# Substitutions in an antibody Fv against a RelE/ParE family toxin

A lone phenylalanine, the only aromatic residue in the site, sits in a helical stretch crowded with arginines. It belongs to the target, a RelE/ParE family toxin from a type II toxin-antitoxin system of Betaproteobacteria.

Target sequence: MPRLIVTERAVEGLERCRRFLSRKAPEAARRAAQIISQQLLHLEKTPAIGRPVDGPPELRELVIPFGDSGYVALYLHDTNDDTVYVLAFRHQHEAGY

Starting Fv: VH: QVQLVQSGAEVKKPGASVKVSCKASGYTFDVYYMHWVRQAPGQGLEWMGYIYFLMSFPNYHQNFKDRVTMTRDTSISTAYMELSRLRSDDTAVYYCARESASDEYGPALAPWGQGTTVTVSS VL: DIVMSQSPSSLSASVGDRVTITCKSSQSLLDSDNGDNLLAWYQQKPGKSPKLLIYWASTRASGVPDRFSGSGSGTDFTLTISSLQPEDFATYYCQQTGFKPTFGQGTKLEIK

The two are predicted to dock like this:
């Protein structure tokens, strides 16, 4: 199984999303954190599960449904070192990473 | 009430490594981030990094990135901080501190562990 | 890193005095999405671990006496102790609570 590395930019996105939801709906924030963690960890088992996107080879997005919207993780599977890199993270309603 | 209990004091030589443990008790499901903060004698607080407790991904301060490893074992509600290639200026009290995902105190740190004194000397 | 500058570095005061401690950040701590200022205040007594006093710049943590208050927004923040008690002589730290937290250098409050 490839190892999973969450980059600094992705951690920044995770924190931004958590702070937004934690203020408004703490119980939902707890549930969201659990779902996000489960989905990101699933990339170790099935690195090709996300949709391909334009850009460097192997670049993909994992869509994580939550409530009426959800989150998006930008990642790639580097086959040279058998590592999945989570490169960025956002809420679906954000304009970009 | 969540309490953080840290491992005991350590005396190390330069070049060695130290691994400090921090056990959470009282309740574990709302511990999302465990931070590590150190304080050299007579000095202020220095943030070292954190580990996300539900997933093992850390966020390190640049000054420690090459020498620190933060891990956790969820089965015993324990976080670890390991600092390698110790120098005399690593002599400090090392604290763990919780950031709760339940937004009890927003992104602020509470509670703190009692501190672990690490002394690095020849 | 976001630099946090506290003033003064130390002060002497008597029981019953009103004191203020300021904290300035090198960039705004206002979270525009939530309207919260990402700033906390801590109290530390010698030989003890820090204790949270204030979070989101102005919200008192549970169990913190009413004489402690926080104010400010953006880059300029103040901790006020309205009437010092003997147990308030300690070192106080501000912290920006953003992505990579940083602390101010501390303000030592001593008995006159």

All structures and binding outcomes here are computed, and none comes from an experiment. Binder residues carry H: or L: for the heavy or light chain, and target residues have no prefix. Numbering runs sequentially along each chain. Each variant is built on and compared with the template, the best design so far.

## H:F57→L

The starting Fv cannot be placed reliably on the toxin, so H:F57 in CDR-H2 has no assignable contacts. What does leucine do here?

Result: The substitution is predicted to be beneficial, and the variant becomes the template. H:L57 rests against V6 on a target strand, where a smaller aliphatic side chain may fit more easily than a ring.

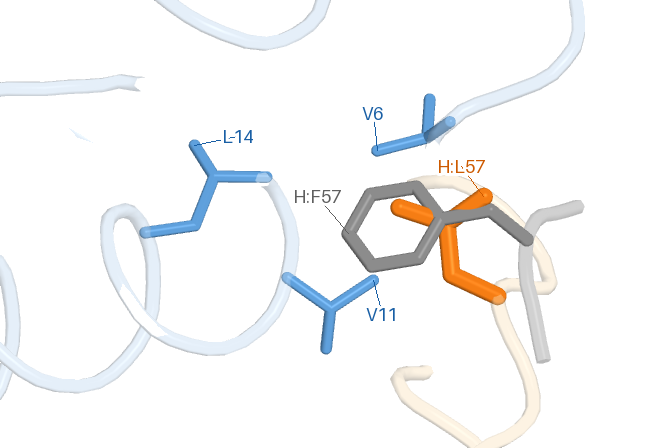
H:F57→L beside V6, V11 and L14, with the old side chain gray, the new one orange and target residues blue. Only one of the repeated predictions is pictured each time, with dashes for its possible hydrogen bonds; only those that persist from model to model count as bonds in the text.

## H:D30→T

H:D30 in CDR-H1 makes no consistent contact with the toxin. Does a change to threonine matter?

Result: The calculation strongly disfavors it, and the template stands. The variant has no dependable binding mode, which the contacts do not explain.

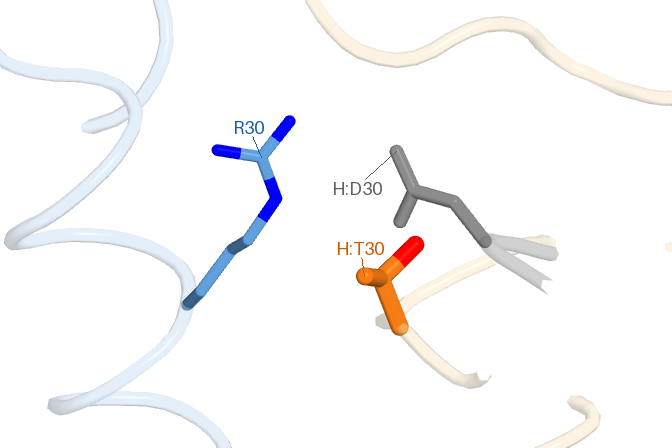
H:D30→T near R30, with the variant superimposed on the template's pose.

## L:W56→Y

L:W56 in CDR-L2 lies against R23. How does tyrosine compare?

Result: Tyrosine is superior by the score and is kept. It also lies against R23, so the contacts alone do not account for the preference.

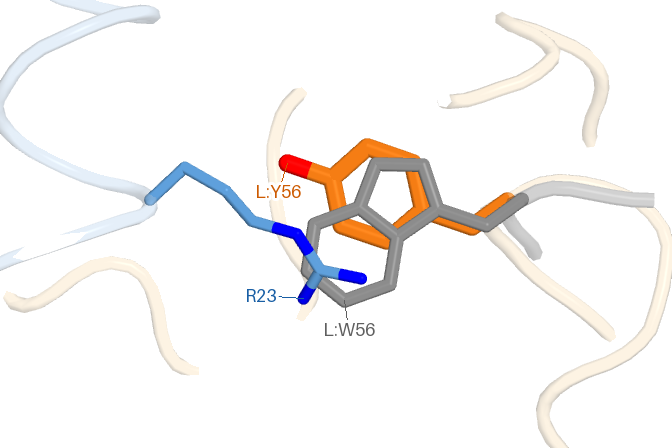
L:W56→Y beside R23.

## H:V31→D

H:V31 in CDR-H1 has no regular partner on the target. What follows from making it acidic?

Result: Aspartate is expected to enhance affinity and joins the template. It grazes R18, A29, R30 and A33. The H:A101 backbone gains a hydrogen bond to S22, while H:L54 leaves Q34. A negative charge plausibly suits the nearby arginines.

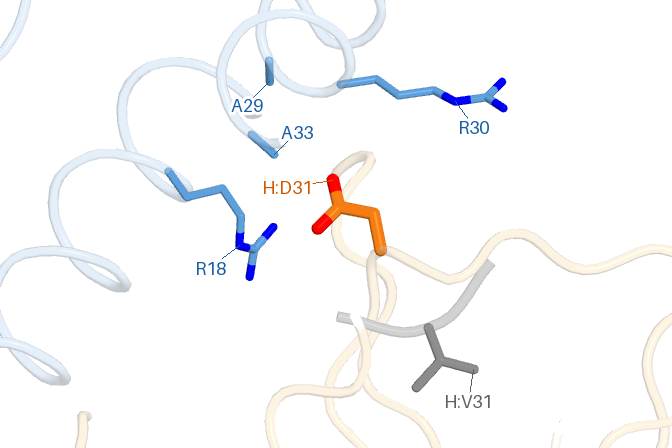
H:V31→D among R18, A29, R30 and A33, with the previous binder superimposed on the new pose.

## H:Y52→I and L:K100→R

H:Y52 in CDR-H2 brushes R18 and A33, and L:K100 in CDR-L3 forms a salt bridge with E8. What happens with isoleucine and arginine in their places?

Result: The pair is predicted to weaken binding and is dropped. H:I52 meets L14, L:R100 retains the bridge, and the Fv shifts. New contacts include a salt bridge from H:D31 to R30, but H:F29, H:L54 and H:M55 lose R30, A33 and L40, respectively. That lost packing may be the cost, though neither substitution can be singled out.

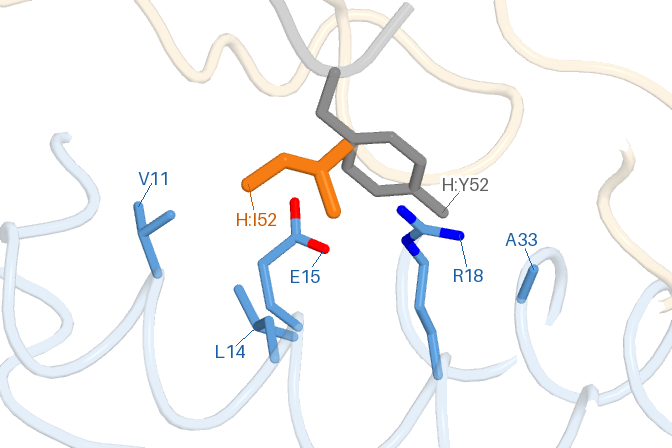
H:Y52→I with V11, L14, E15, R18 and A33.

## H:P107→D

H:P107 in CDR-H3 sits against R19. How does aspartate fare beside this arginine?

Result: It is far inferior by the score, so proline stays. H:D107 forms a salt bridge with R19, but H:E99 loses its own, and the H:A101 hydrogen bond to S22 disappears. Despite some new contacts elsewhere, the variant may mostly trade bridges while giving up a proline that shapes the loop.

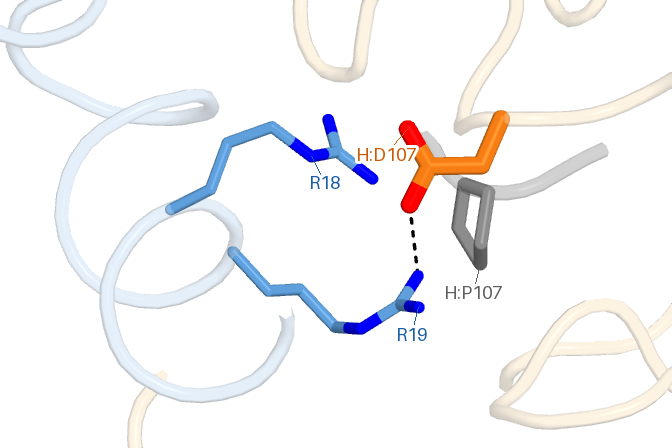
H:P107→D beside R18 and R19.

## H:S102→Y

H:S102 in CDR-H3 makes glancing contact with S22 and P26. What does a large aromatic residue do here?

Result: Tyrosine is predicted to be strongly deleterious and is not kept. It presses against R18, S22, P26 and A29, and H:D103 gains a salt bridge to R30, but H:F29 loses R30 and H:L54 loses A33. The ring may make its contacts at the expense of the neighboring loops.

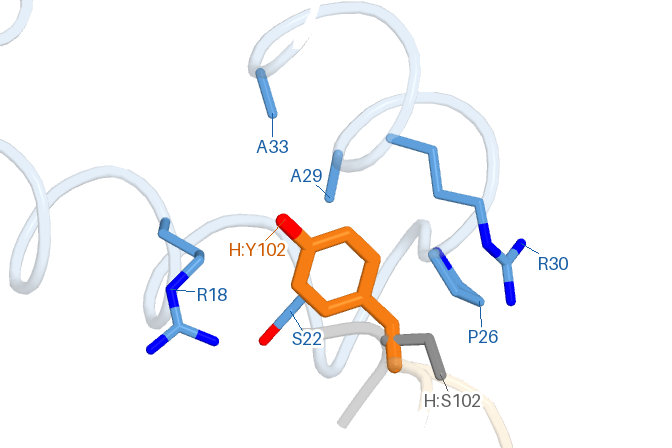
H:S102→Y with R18, S22, P26, A29, R30 and A33.

## H:L57→I and H:A101→D

H:L57 touches V6, and H:A101 in CDR-H3 hydrogen-bonds to S22 through its backbone. How do isoleucine and aspartate compare?

Result: The calculation disfavors the pair, leaving the template unchanged. H:I57 still touches V6, and H:D101 forms a salt bridge with R30. Other packing rearranges, with H:F29 again losing R30 and H:L54 losing A33. These losses may outweigh the gains, but each substitution's share is unknown.

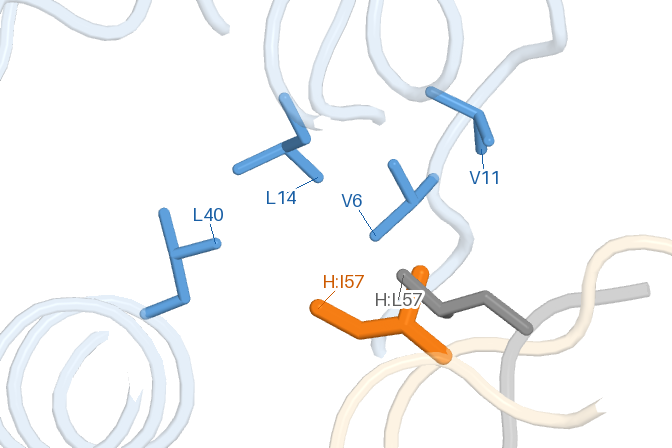
H:L57→I with V6, V11, L14 and L40.

## H:D31→Y and H:E99→M

H:D31 only skims R18, A29, R30 and A33. H:E99 in CDR-H3 forms salt bridges with R18 and R19 but lies near the similarly charged E15. What comes of replacing these acids with tyrosine and methionine?

Result: Together they are predicted to strengthen binding, and both enter the template. H:Y31 nestles against R18, R30 and A33 and hydrogen-bonds to the A29 backbone. H:M99 lightly touches E15 and R18, while H:A101 and H:D103 lose their contacts with S22. Fuller packing, relief of charge repulsion, or both could offset the lost bridges.

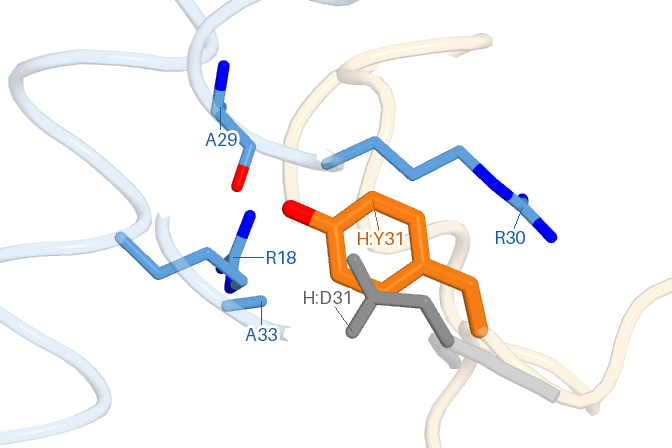
H:D31→Y among R18, A29, R30 and A33.

## H:Y31→L

H:Y31 contacts R18, R30, A33 and the A29 backbone. What is the effect of an aliphatic side chain here?

Result: Leucine is expected to reduce affinity sharply, and tyrosine is retained. H:L31 reaches R30 and A33 but lacks the R18 contact and the hydrogen bond, and H:L57 loses V11. The ring and its hydroxyl probably supply what contacts gained elsewhere cannot replace.

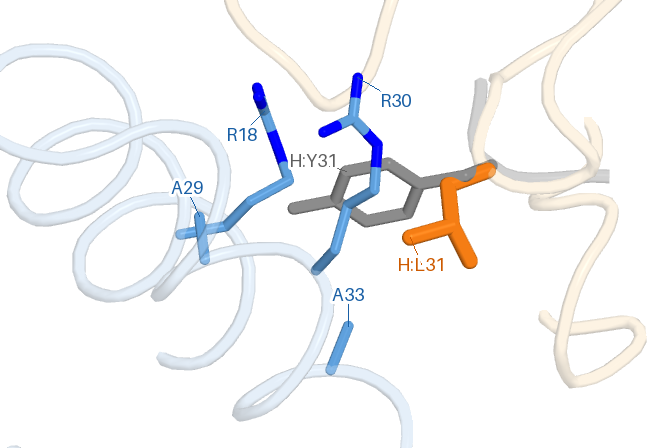
H:Y31→L among R18, A29, R30 and A33.

## H:M55→L

H:M55 in CDR-H2 lies against S37 and L40. How does branched leucine compare?

Result: The variant is inferior by the score and is set aside. H:L55 keeps S37 but not L40, which suggests that the longer, more flexible methionine is needed to reach both.

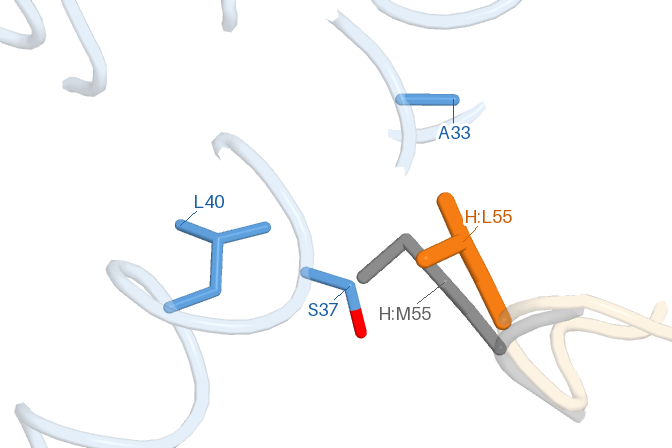
H:M55→L with A33, S37 and L40.

## L:L38→K

L:L38 in CDR-L1 just reaches R19. What does lysine do in its place?

Result: Lysine is predicted to weaken binding greatly, so leucine remains. The Fv finds no reliable placement, perhaps because the added positive charge repels R19.

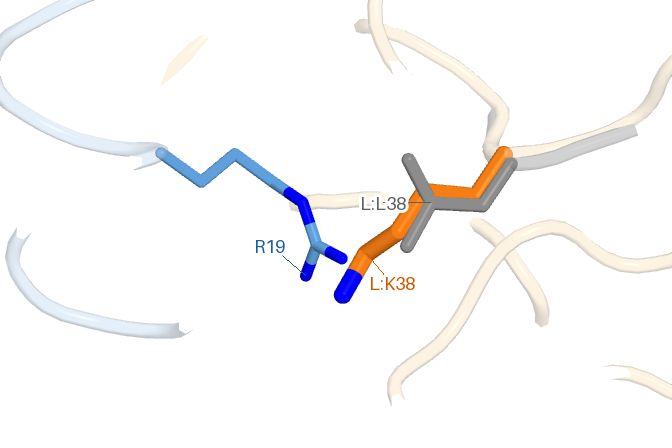
L:L38→K near R19, with the variant superimposed on the template's pose.

## L:D31→Y

L:D31 in CDR-L1 also makes light contact with R19. How does tyrosine fare at this position?

Result: It is heavily disfavored by the calculation and is not adopted. The modelled complex becomes uncertain. Losing an acid near R19 or adding bulk could be responsible.

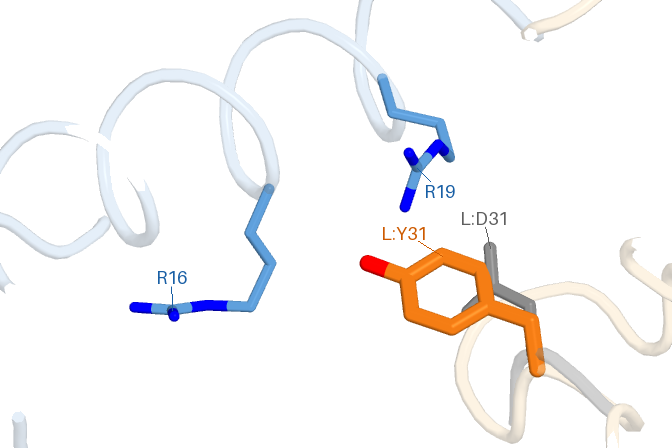
L:D31→Y near R16 and R19, with the variant superimposed on the template's pose.

## L:T97→E

L:T97 in CDR-L3 has only marginal contact with R19. What happens when it becomes glutamate?

Result: A large reduction in affinity is expected, and threonine stays. No convincing binding mode emerges. The contacts offer no explanation, although a longer, charged side chain might disturb the loop.

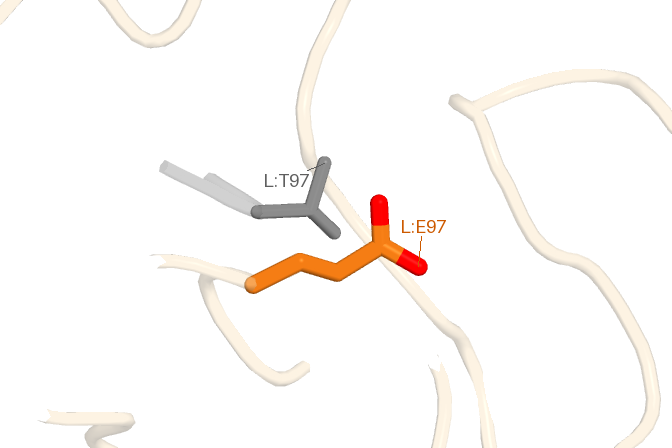
L:T97→E, with no target residue near enough to be drawn.

## H:Y50→V

H:Y50 in CDR-H2 leans on E15 and hydrogen-bonds to it. What does valine do here?

Result: The variant is far inferior by the score and is discarded. H:V50 has no lasting target contact. Although new hydrogen bonds form elsewhere, those from H:Y31 to A29 and H:Y33 to R18 are lost, so H:Y50 may help position the other tyrosines.

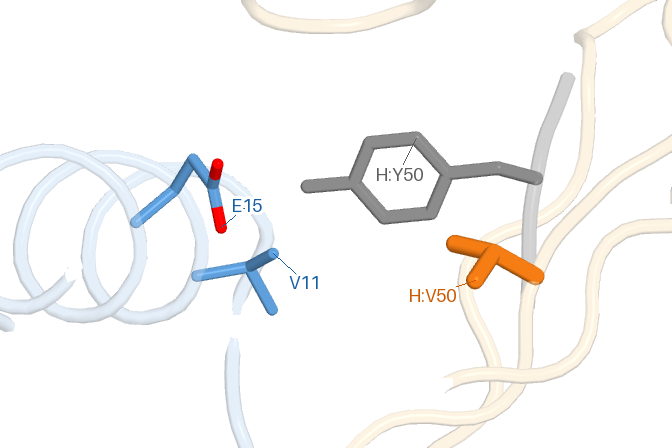
H:Y50→V beside V11 and E15.

## H:Y33→V

H:Y33 in CDR-H1 lies along R18 and forms a hydrogen bond with it. How does valine compare?

Result: The substitution is predicted to be highly deleterious, and the template is unchanged. The Fv can no longer be placed with confidence, probably because valine offers R18 neither an aromatic face nor a hydroxyl.

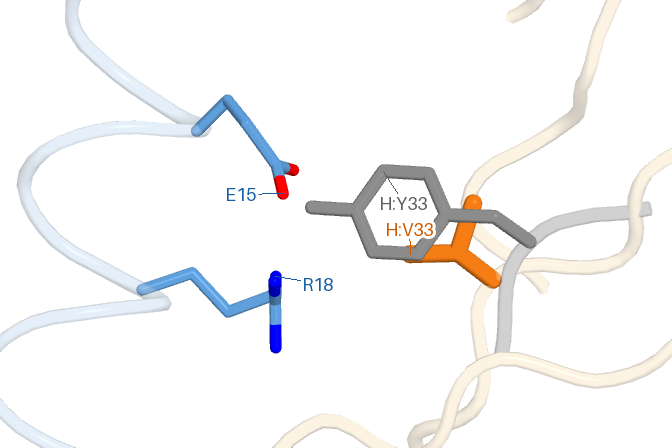
H:Y33→V beside E15 and R18.

## L:Y56→W

L:Y56 rests against R23. What does restoring tryptophan do in the present template?

Result: Tryptophan is disfavored by the calculation, so tyrosine stays. L:W56 still contacts R23, but H:D103 loses its salt bridge to that arginine and touches S22. The larger ring may alter how R23 is presented to CDR-H3.

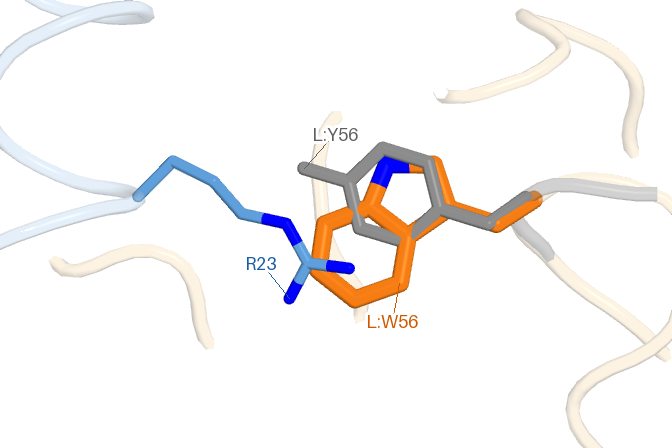
L:Y56→W beside R23.

## The design with H:V31→Y, H:F57→L, H:E99→M and L:W56→Y

The best design overall is the template produced by H:D31→Y and H:E99→M, which also carries H:F57→L and L:W56→Y. It is far superior to the start by the score, and its interface is predicted with confidence.

Final Fv: VH: QVQLVQSGAEVKKPGASVKVSCKASGYTFDYYYMHWVRQAPGQGLEWMGYIYFLMSLPNYHQNFKDRVTMTRDTSISTAYMELSRLRSDDTAVYYCARMSASDEYGPALAPWGQGTTVTVSS VL: DIVMSQSPSSLSASVGDRVTITCKSSQSLLDSDNGDNLLAWYQQKPGKSPKLLIYYASTRASGVPDRFSGSGSGTDFTLTISSLQPEDFATYYCQQTGFKPTFGQGTKLEIK

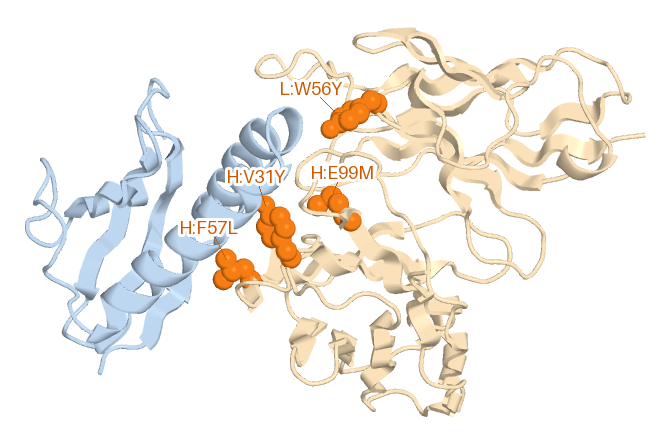
The whole final complex, with the target pale blue, the binder pale orange and side chains that differ from the start as orange spheres.

## What this target wants from a binder

The predictions favor tyrosines against the toxin's charged helical surface, where they can both pack and hydrogen-bond. H:Y31 engages R18, A29, R30 and A33, H:Y33 holds R18, and H:Y50 meets E15. Nonpolar side chains extend this patch: H:F29 at R30, H:L54 at A33, a long H:M55 at S37 and L40, and an aliphatic H:L57 at V6 and V11. Neutral H:M99 is favored together with H:Y31 but is untested alone.

At R23, the predictions prefer tyrosine to tryptophan at L:56, alongside L:N34 and salt bridges from H:D103 and L:D36. L:D33 and L:N34 cover the lone phenylalanine, F20. L:F99 lies across E8, V11 and E12, and L:K100 pairs with E8.

The calculation disfavors aliphatic replacements for the tyrosines at H:31, H:33 and H:50, tyrosine at H:102 or L:31, and lysine at L:38. Acids are not automatically rewarded on this arginine-rich surface, since the variants with H:D101 or H:D107 gain a salt bridge and are still predicted to bind more weakly. The predictions also favor keeping H:D30 and L:T97, even though they make little or no contact with the target.